The binder in this study covers a patch of an MmcQ-like protein from Actinomycetota where several loops run alongside a few strands, with a helix at the edge. The surface mixes aromatic and aliphatic side chains with histidines and lysines. The target sequence, which may be one domain of the protein, is: MTRDLLVQICLEQPEAIEDFPFGEHVSVFKVGGKMFALLPFGSDVVSVTVKCDPGKAESLRQKYSAVRASNFHKKHWNRVFLDGSIPLKEIQEWIEDSYDLVVDNLPKTLRSRLQQEIRDLGD

The binder is a nanobody of 118 residues, with three variable loops (CDR1, CDR2 and CDR3) on a framework. It starts as: QVQLVEYGGGSVQAGGYLRLSCVASGSDSRPIVMGWYRQAPGKERELVASILGRSSTNYADSVKGRFTISRDNAKNTVYLQMNSLKPEDTAVYYCAALGGGYDVEIYWGQGTQVTVSS

In silico complex, binder last:
Amino acid sequence: MTRDLLVQICLEQPEAIEDFPFGEHVSVFKVGGKMFALLPFGSDVVSVTVKCDPGKAESLRQKYSAVRASNFHKKHWNRVFLDGSIPLKEIQEWIEDSYDLVVDNLPKTLRSRLQQEIRDLGD
Amino acid sequence: QVQLVEYGGGSVQAGGYLRLSCVASGSDSRPIVMGWYRQAPGKERELVASILGRSSTNYADSVKGRFTISRDNAKNTVYLQMNSLKPEDTAVYYCAALGGGYDVEIYWGQGTQVTVSS
């Protein structure tokens, strides 16, 4: 199922965990204690909410009707609906970008270690 | 940032009712996920109810059918209607939200005491 694939993409990120601080109807994916993706359960159309640079976030919302502003401080997060209009490869890249943005803002030692692991995955 | 303020705690007799409210403010005054936790003396804090968006709700088994979570987005407020209260519902109730700005985190209110007498 499409939702299960998004879960797999999130959990493949180095040291990513799945958490349920508000119950099992919504997954919160974290690295270093910080959220990089939110994934509701049980909706007809699967969606994932990811962090994005503000300029790119606005550009993607203009390009794709299935990309909407999130209720999280709206300039930094997009909600992406998997309605078939966006290639899964692009959605995967946006999850990976969100993860990288979160890692970039972690404490230096953890950031450096995780950034090295990310580089190693690309090889 | 998210600031959460709880209202509506107090003391009631078993079988009574209370309505808690939590007003959200700050840079994220309408968090996508809000909920209520409670902590009884000597126990761990536990999730009681949560709401995602307008109407996707979740409840602990111990309160299902008795408690109702709802929200009024025009007032940036989430409510917990607590009916058929039991002494075991006695706890400090905390409003919680997933929100914030660039970093998304869980935010907590200061808590409000609910006491249910036999």

Residues are numbered sequentially along each chain, not by an antibody scheme. Every structure and verdict here reflects how a prediction model sees the interface, and none comes from the bench. Each trial makes one or more changes to the binder and is compared with the incumbent, the best design up to that point.

Trial 1. What happens when G35S gives a CDR1 glycine a small polar side chain?

Prediction: The variant is far inferior by the score. Binder G35 only grazes target F22, and with serine the model cannot place the nanobody with confidence. The glycine may be leaving room that the aromatic ring needs. The starting design remains the incumbent.

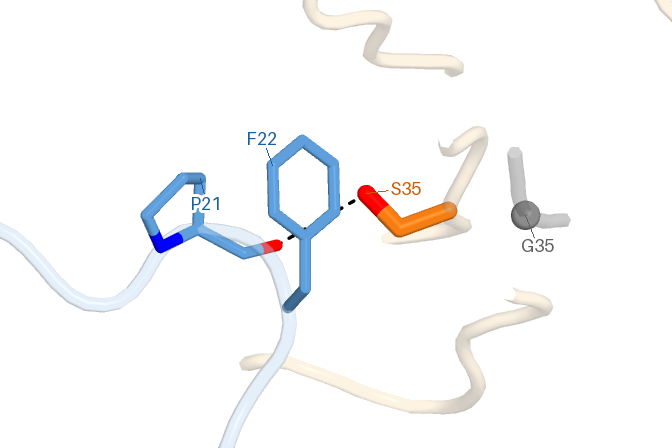
G35S near target P21 and F22, with the old side chain in gray, the new one in orange and target residues in blue. The close-ups each come from a single predicted structure, whose polar contacts are dashed; the text follows the consensus of the predictions, so the two can differ.

Trial 2. How does the binder respond to I32T+L98G+D103F, spread over CDR1 and CDR3?

Prediction: Predicted affinity decreases sharply, and no reliable pose emerges. In the incumbent, I32 rests on target F72, L98 contacts target F22 and F72, and D103 makes a salt bridge with target K51 and a hydrogen bond to target N105. The changes take away both hydrophobic bulk and a charge partner, so the loss cannot be assigned to any one.

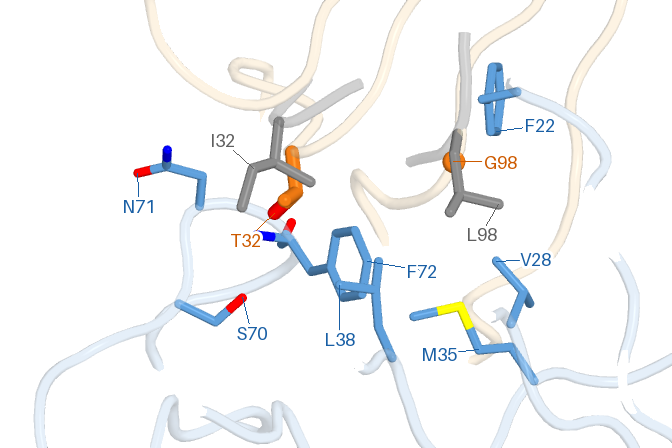
I32T and L98G with target F22, M35, L38 and F72.

Trial 3. What does N58F, an aromatic ring in CDR2, do?

Prediction: This design is superior by the score and becomes the incumbent. The asparagine lies against target H25 alone, whereas phenylalanine spreads over target G23, E24 and H25. A broad, flat side chain probably covers this stretch of loop better than a short amide does.

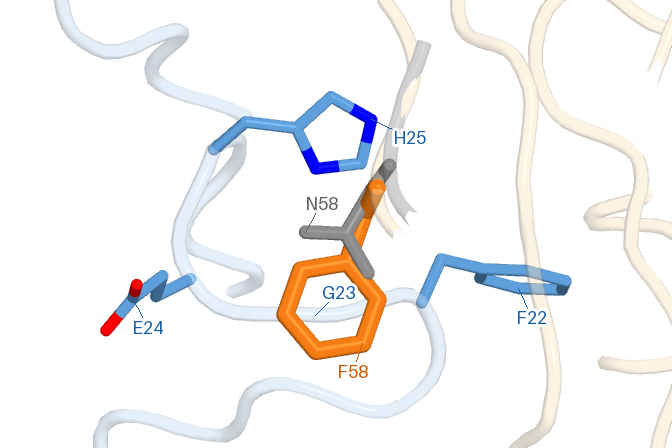
N58F beside target F22, G23, E24 and H25.

Trial 4. What comes of R54S+G101A+V104P, with one change in CDR2 and two in CDR3?

Prediction: Predicted affinity increases, and all three changes are carried forward. Neither arginine nor serine at 54 has a lasting target contact. A101 keeps the glycine's backbone hydrogen bond to target W77, and P104 sits against target M35, F72 and W77 as the valine did. Nearby, binder L98 gains a contact with target M35. Alanine and proline both restrict backbone motion and may steady CDR3, but the trial does not separate the three effects.

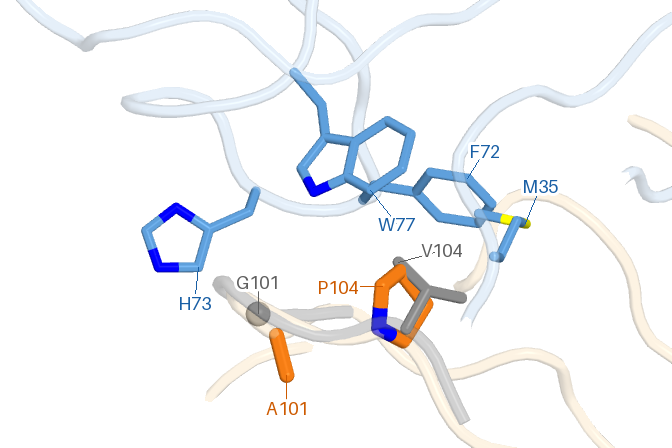
V104P and G101A with target M35, F72, H73 and W77.

Trial 5. Does E105Q, which removes a charge from CDR3, make a difference?

Prediction: The score is essentially unchanged, so the incumbent stays. Binder E105 forms a salt bridge with target K34 in the starting design, but in the incumbent it has no persistent partner, and glutamine finds none either. Its charge appears dispensable in this setting.

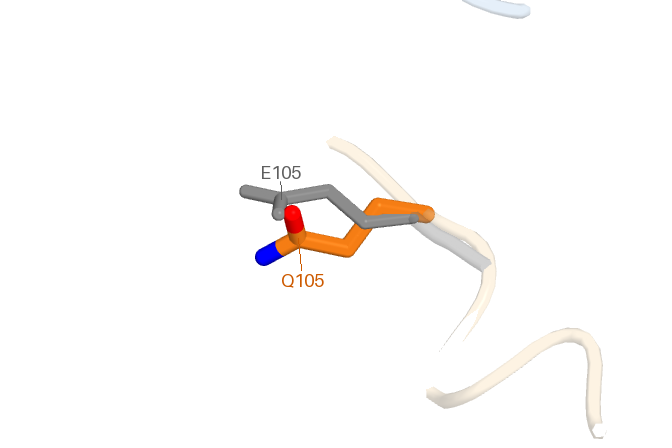
E105Q, with no target residue near enough to be drawn.

Trial 6. How does I32T+G35L+S56G, across CDR1 and CDR2, compare?

Prediction: It is much inferior by the score and has no dependable pose. The incumbent has I32 against target F72, G35 just brushing target F22, and the backbone of S56 hydrogen-bonded to target H25. Since even serine at 35 is costly, the larger leucine is a reasonable suspect, although the other changes may contribute.

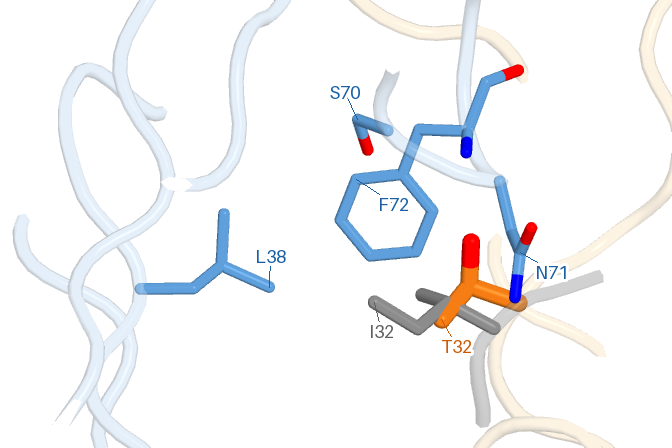
I32T with target L38, S70, N71 and F72.

Trial 7. What is the effect of adding a methyl group to CDR3 with G99A?

Prediction: Predicted affinity holds about level, and the change is not kept. Neither residue at 99 touches the target consistently. Binder L98 loses its contact with target M35, and binder Y102 its backbone hydrogen bond to target W77, which suggests that the loop can adjust a little at no clear cost.

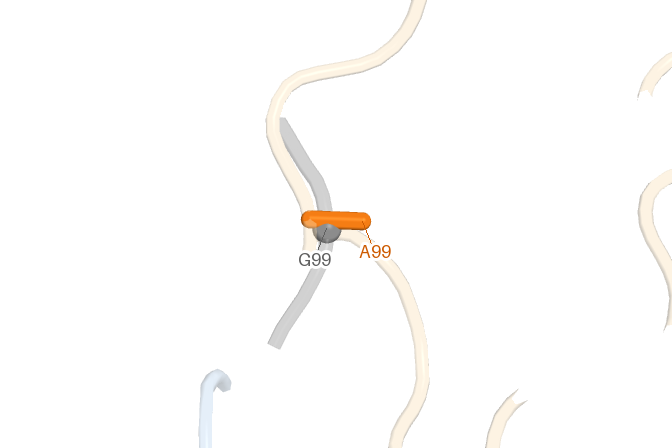
G99A, with no target residue within drawing distance.

Trial 8. What follows from A96L, a larger side chain at the base of CDR3?

Prediction: A decrease in predicted affinity leaves the incumbent in place. Leucine contacts target F22 just as alanine does, but binder L98 no longer reaches target F72. The added bulk seems to disturb neighboring packing without finding a new partner.

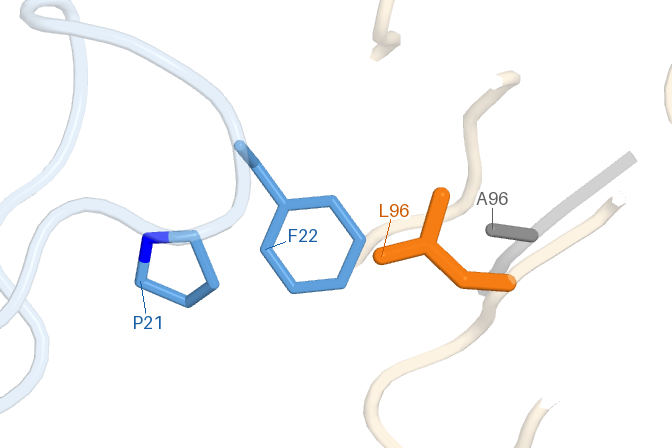
A96L next to target P21 and F22.

Trial 9. How do three new aromatic residues in CDR1 and CDR3, D28Y+L98Y+I106F, fare?

Prediction: By the score, the result is inferior. Binder D28 grazes target N71, while Y28 has no regular contact. Y98 keeps target F22 and M35 and adds target P21 and V28, but gives up target F72. F106 covers target P21 and F22 as isoleucine does.

Elsewhere, binder S29, I32 and Y37 pick up target H73, M35 and F22, respectively. CDR2 loosens, however: S50 loses its hydrogen bond to the target F22 backbone, L52 leaves target V26, and F58 leaves target G23. The larger rings may be gaining contacts at the expense of fit along CDR2.

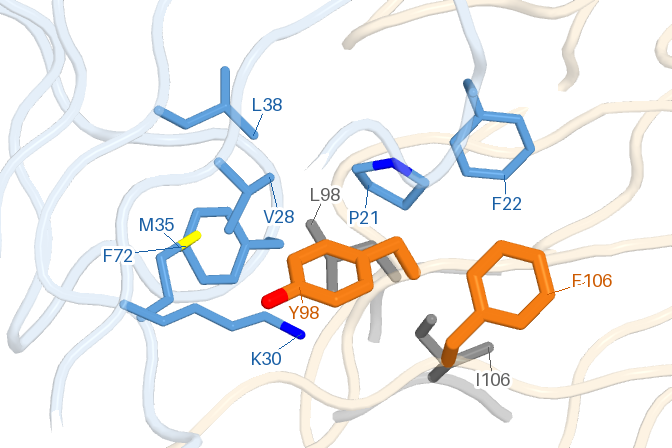
L98Y and I106F with target P21, F22, V28, M35 and F72.

Trial 10. What does G35S do when it is made in the current incumbent?

Prediction: Predicted affinity again decreases steeply. This time there is a pose to inspect. Serine presses on target F22, which glycine only skims, and binder A96 loses its own contact with that ring. The serine plausibly nudges F22 out of its seat, so a closer contact need not be a better one.

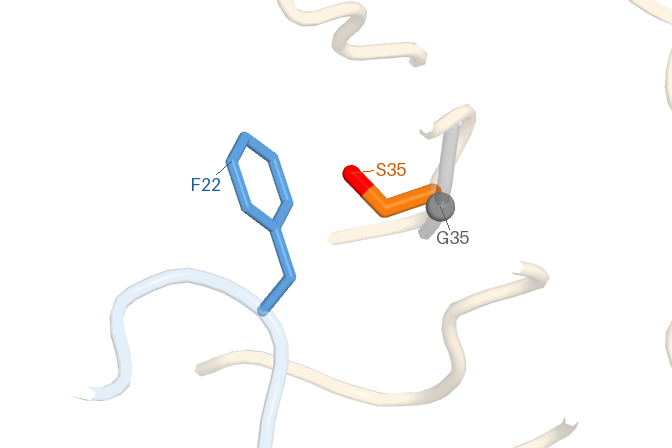
G35S beside target F22.

Trial 11. And what of an amide at the same position, G35N?

Prediction: This variant is inferior by a wide margin on the score, and the model settles on no pose. Asparagine puts a still larger polar group where glycine barely meets target F22. Crowding would account for every replacement tried here, whether polar or hydrophobic.

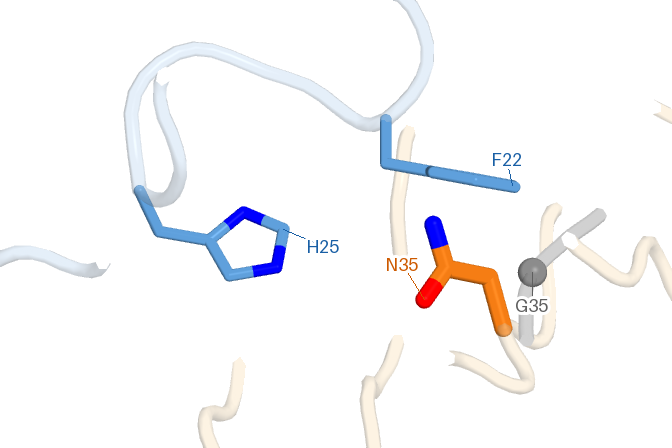
G35N with target F22 and H25.

Trial 12. Where does D28T+V33M+L98I, in CDR1 and CDR3, leave the design?

Prediction: There is a large decrease in predicted affinity, with no trustworthy pose. In the incumbent, D28 is marginal to target N71, V33 lies on target F22, and L98 spans target F22, M35 and F72. Methionine is longer than valine, and isoleucine branches closer to the backbone than leucine. Shape may therefore matter as much as hydrophobicity here, though no change is tested alone.

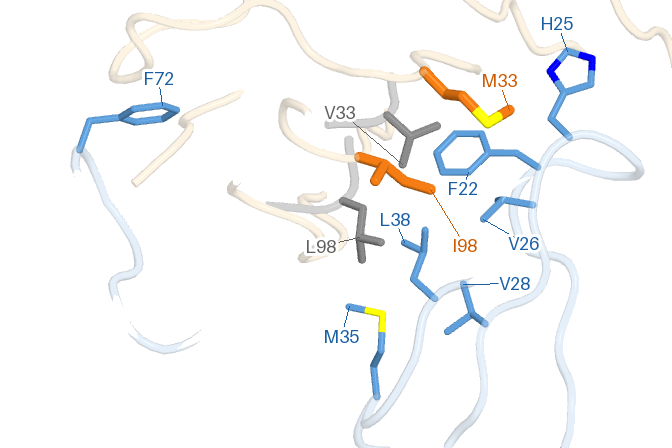
L98I and V33M with target F22, H25, V28, M35 and F72.

Trial 13. What happens when L52G removes a CDR2 side chain?

Prediction: The score rates it far inferior. Leucine fits against target V26 and P40, while glycine reaches neither and only brushes target H25. Binder V33 and S56 make new contacts with that histidine, and binder F58 loses its own. As a single change, this is good evidence that the model values hydrophobic cover over V26 and P40.

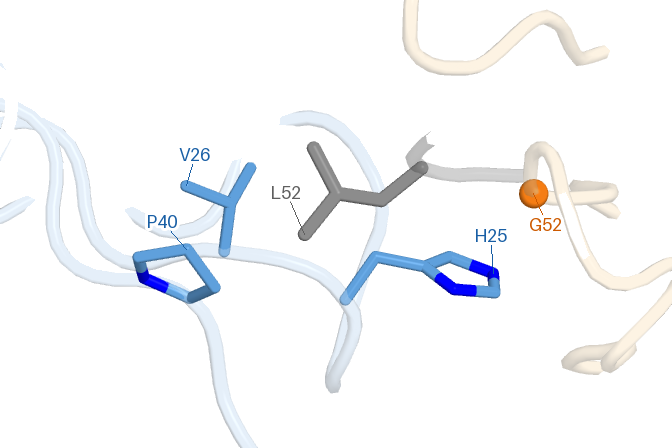
L52G with target H25, V26 and P40.

Trial 14. How does CDR3 respond to L98D+P104I+I106L?

Prediction: Predicted affinity decreases greatly, and the binder's placement becomes uncertain. The original residues form a nonpolar face: L98 on target F22, M35 and F72, P104 on target M35, F72 and W77, and I106 on target P21 and F22. Burying an aspartate there is probably costly, but the other two changes cannot be cleared.

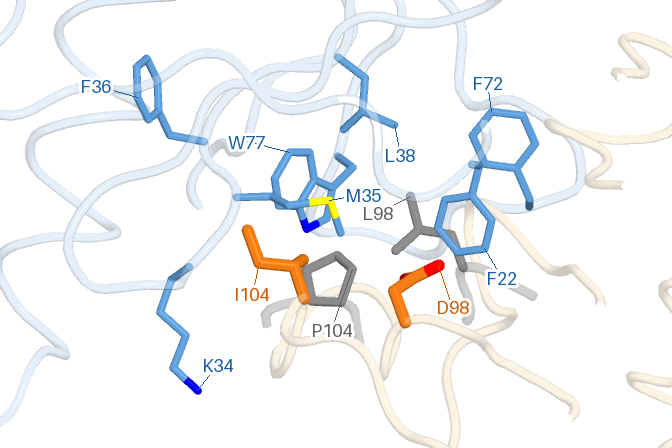
P104I and L98D with target F22, M35, F72 and W77.

Trial 15. What results from V33K+P104I+I106Y, in CDR1 and CDR3?

Prediction: The design is markedly inferior by the score and yields no credible pose. Binder V33 and I106 both border target F22, and P104 lies against target M35, F72 and W77. A charged lysine or a bulky tyrosine could upset the packing around F22. P104I also features in trial 14, but is never isolated.

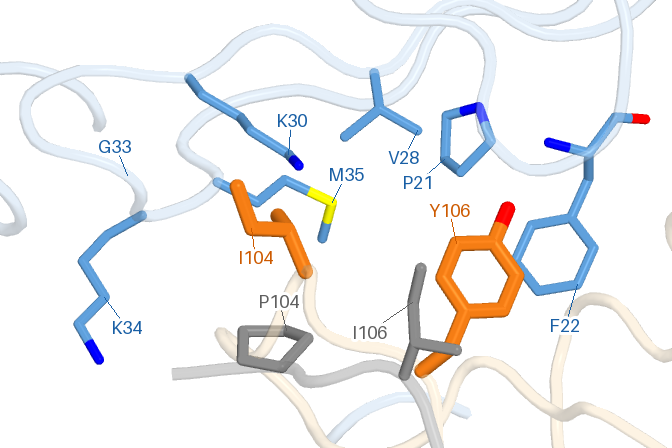
P104I and I106Y, laid onto the earlier design's pose, with target P21, F22, K30 and M35.

Trial 16. How does I32V+L98P+I106R, in the same two loops, turn out?

Prediction: A large decrease in predicted affinity accompanies a shift in pose. Residue 32 moves from target F72 to target L38 and R79, and P98 keeps target F22 and M35 but misses F72. R106 retains target F22, loses target P21 and brings its positive charge close to target K30. Backbone hydrogen bonds from binder S56, A101 and Y102 to target H25, W77 and K51, respectively, disappear. Charge repulsion and lost cover on F72 may both contribute.

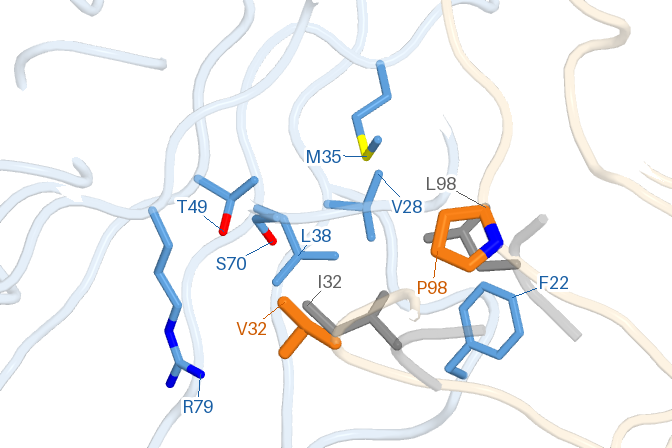
L98P and I32V with target F22, M35, L38 and R79.

Trial 17. What does enlarging three small residues in CDR2 and CDR3, S50L+S56T+A101Q, achieve?

Prediction: The variant is far inferior by the score, and the binder moves on the target. S50 hydrogen-bonds to the target F22 backbone and to target H25, whereas leucine can only lean on them. T56 bonds to target R79 instead of H25, and Q101 touches target W77 without the backbone bond.

Binder R30, L47 and F58 find target F72, H25 and P40, respectively. Meanwhile binder I32 leaves F72, L47 leaves F22, and Y37 loses its hydrogen bond to the target P21 backbone. The new packing apparently cannot replace the polar contacts that help position the nanobody.

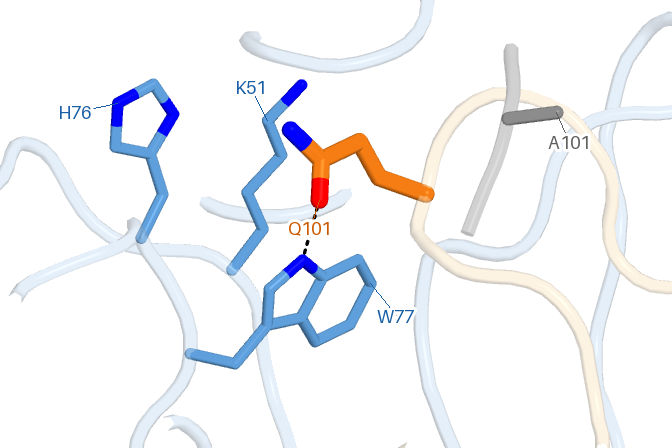
A101Q with target K51, H76 and W77, the old binder laid onto the new pose.

Trial 18. What happens with I32L+F58N+P104V, which alters CDR1 and restores two starting residues?

Prediction: The score finds it roughly equivalent, and the incumbent stands. Residue 32 trades target F72 for target L38, while binder S29 picks up F72. N58 keeps target H25 but loses target G23. V104 has the same partners as proline, though binder L98 loses target M35. The CDR1 rearrangement might offset the reversions, but the contacts do not settle this.

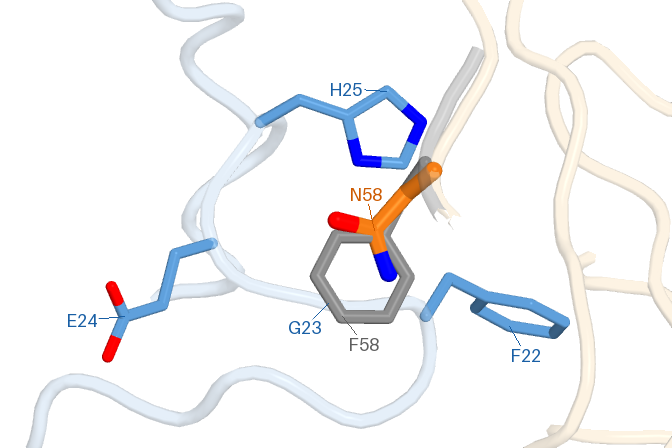
F58N with target F22, G23, E24 and H25.

The best design overall is the one from trial 4, carrying R54S+N58F+G101A+V104P. It is far superior to the start by the score, and its predicted interface is moderately confident. Its sequence is: QVQLVEYGGGSVQAGGYLRLSCVASGSDSRPIVMGWYRQAPGKERELVASILGSSSTFYADSVKGRFTISRDNAKNTVYLQMNSLKPEDTAVYYCAALGGAYDPEIYWGQGTQVTVSS

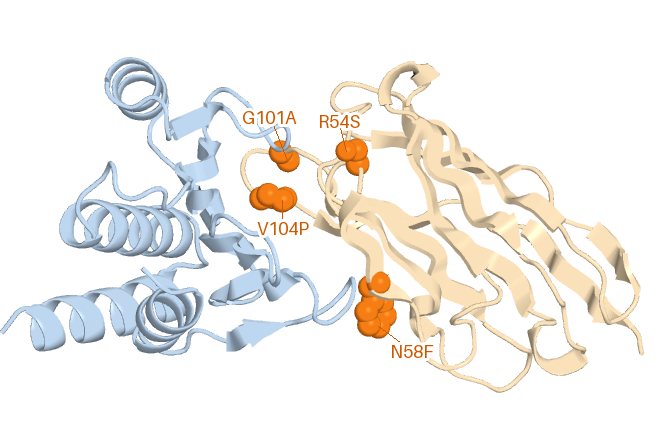
The final complex, with the target in pale blue, the binder in pale orange and side chains that differ from the start as orange spheres.

Against this target, the predictions favor a snug, mostly nonpolar seat for target F22, lined by binder V33, L47, A96, L98 and I106, with glycine at 35 leaving room. Binder Y37 and S50 hydrogen-bond to the backbone of the same target loop. In CDR2, they favor leucine at 52 over target V26 and P40, and an aromatic ring at 58 over target G23 and H25, although asparagine there keeps pace in one combination.

The preferred designs also cover target M35, F72 and W77 with compact hydrophobic residues: isoleucine or leucine at 32, leucine at 98, and proline or valine at 104. In the best design, binder A101 and Y102 make backbone hydrogen bonds to target W77, and D103 pairs its negative charge with target K51. Binder positions 99 and 105 tolerate the mild changes tried.

The clearest things to avoid, by these predictions, are a side chain at 35, extra bulk at 96 and loss of the side chain at 52. With less certainty, because the changes come in groups, they also disfavor charges at 33, 98 or 106, larger rings at 98 and 106, and removal of the hydroxyl at 50.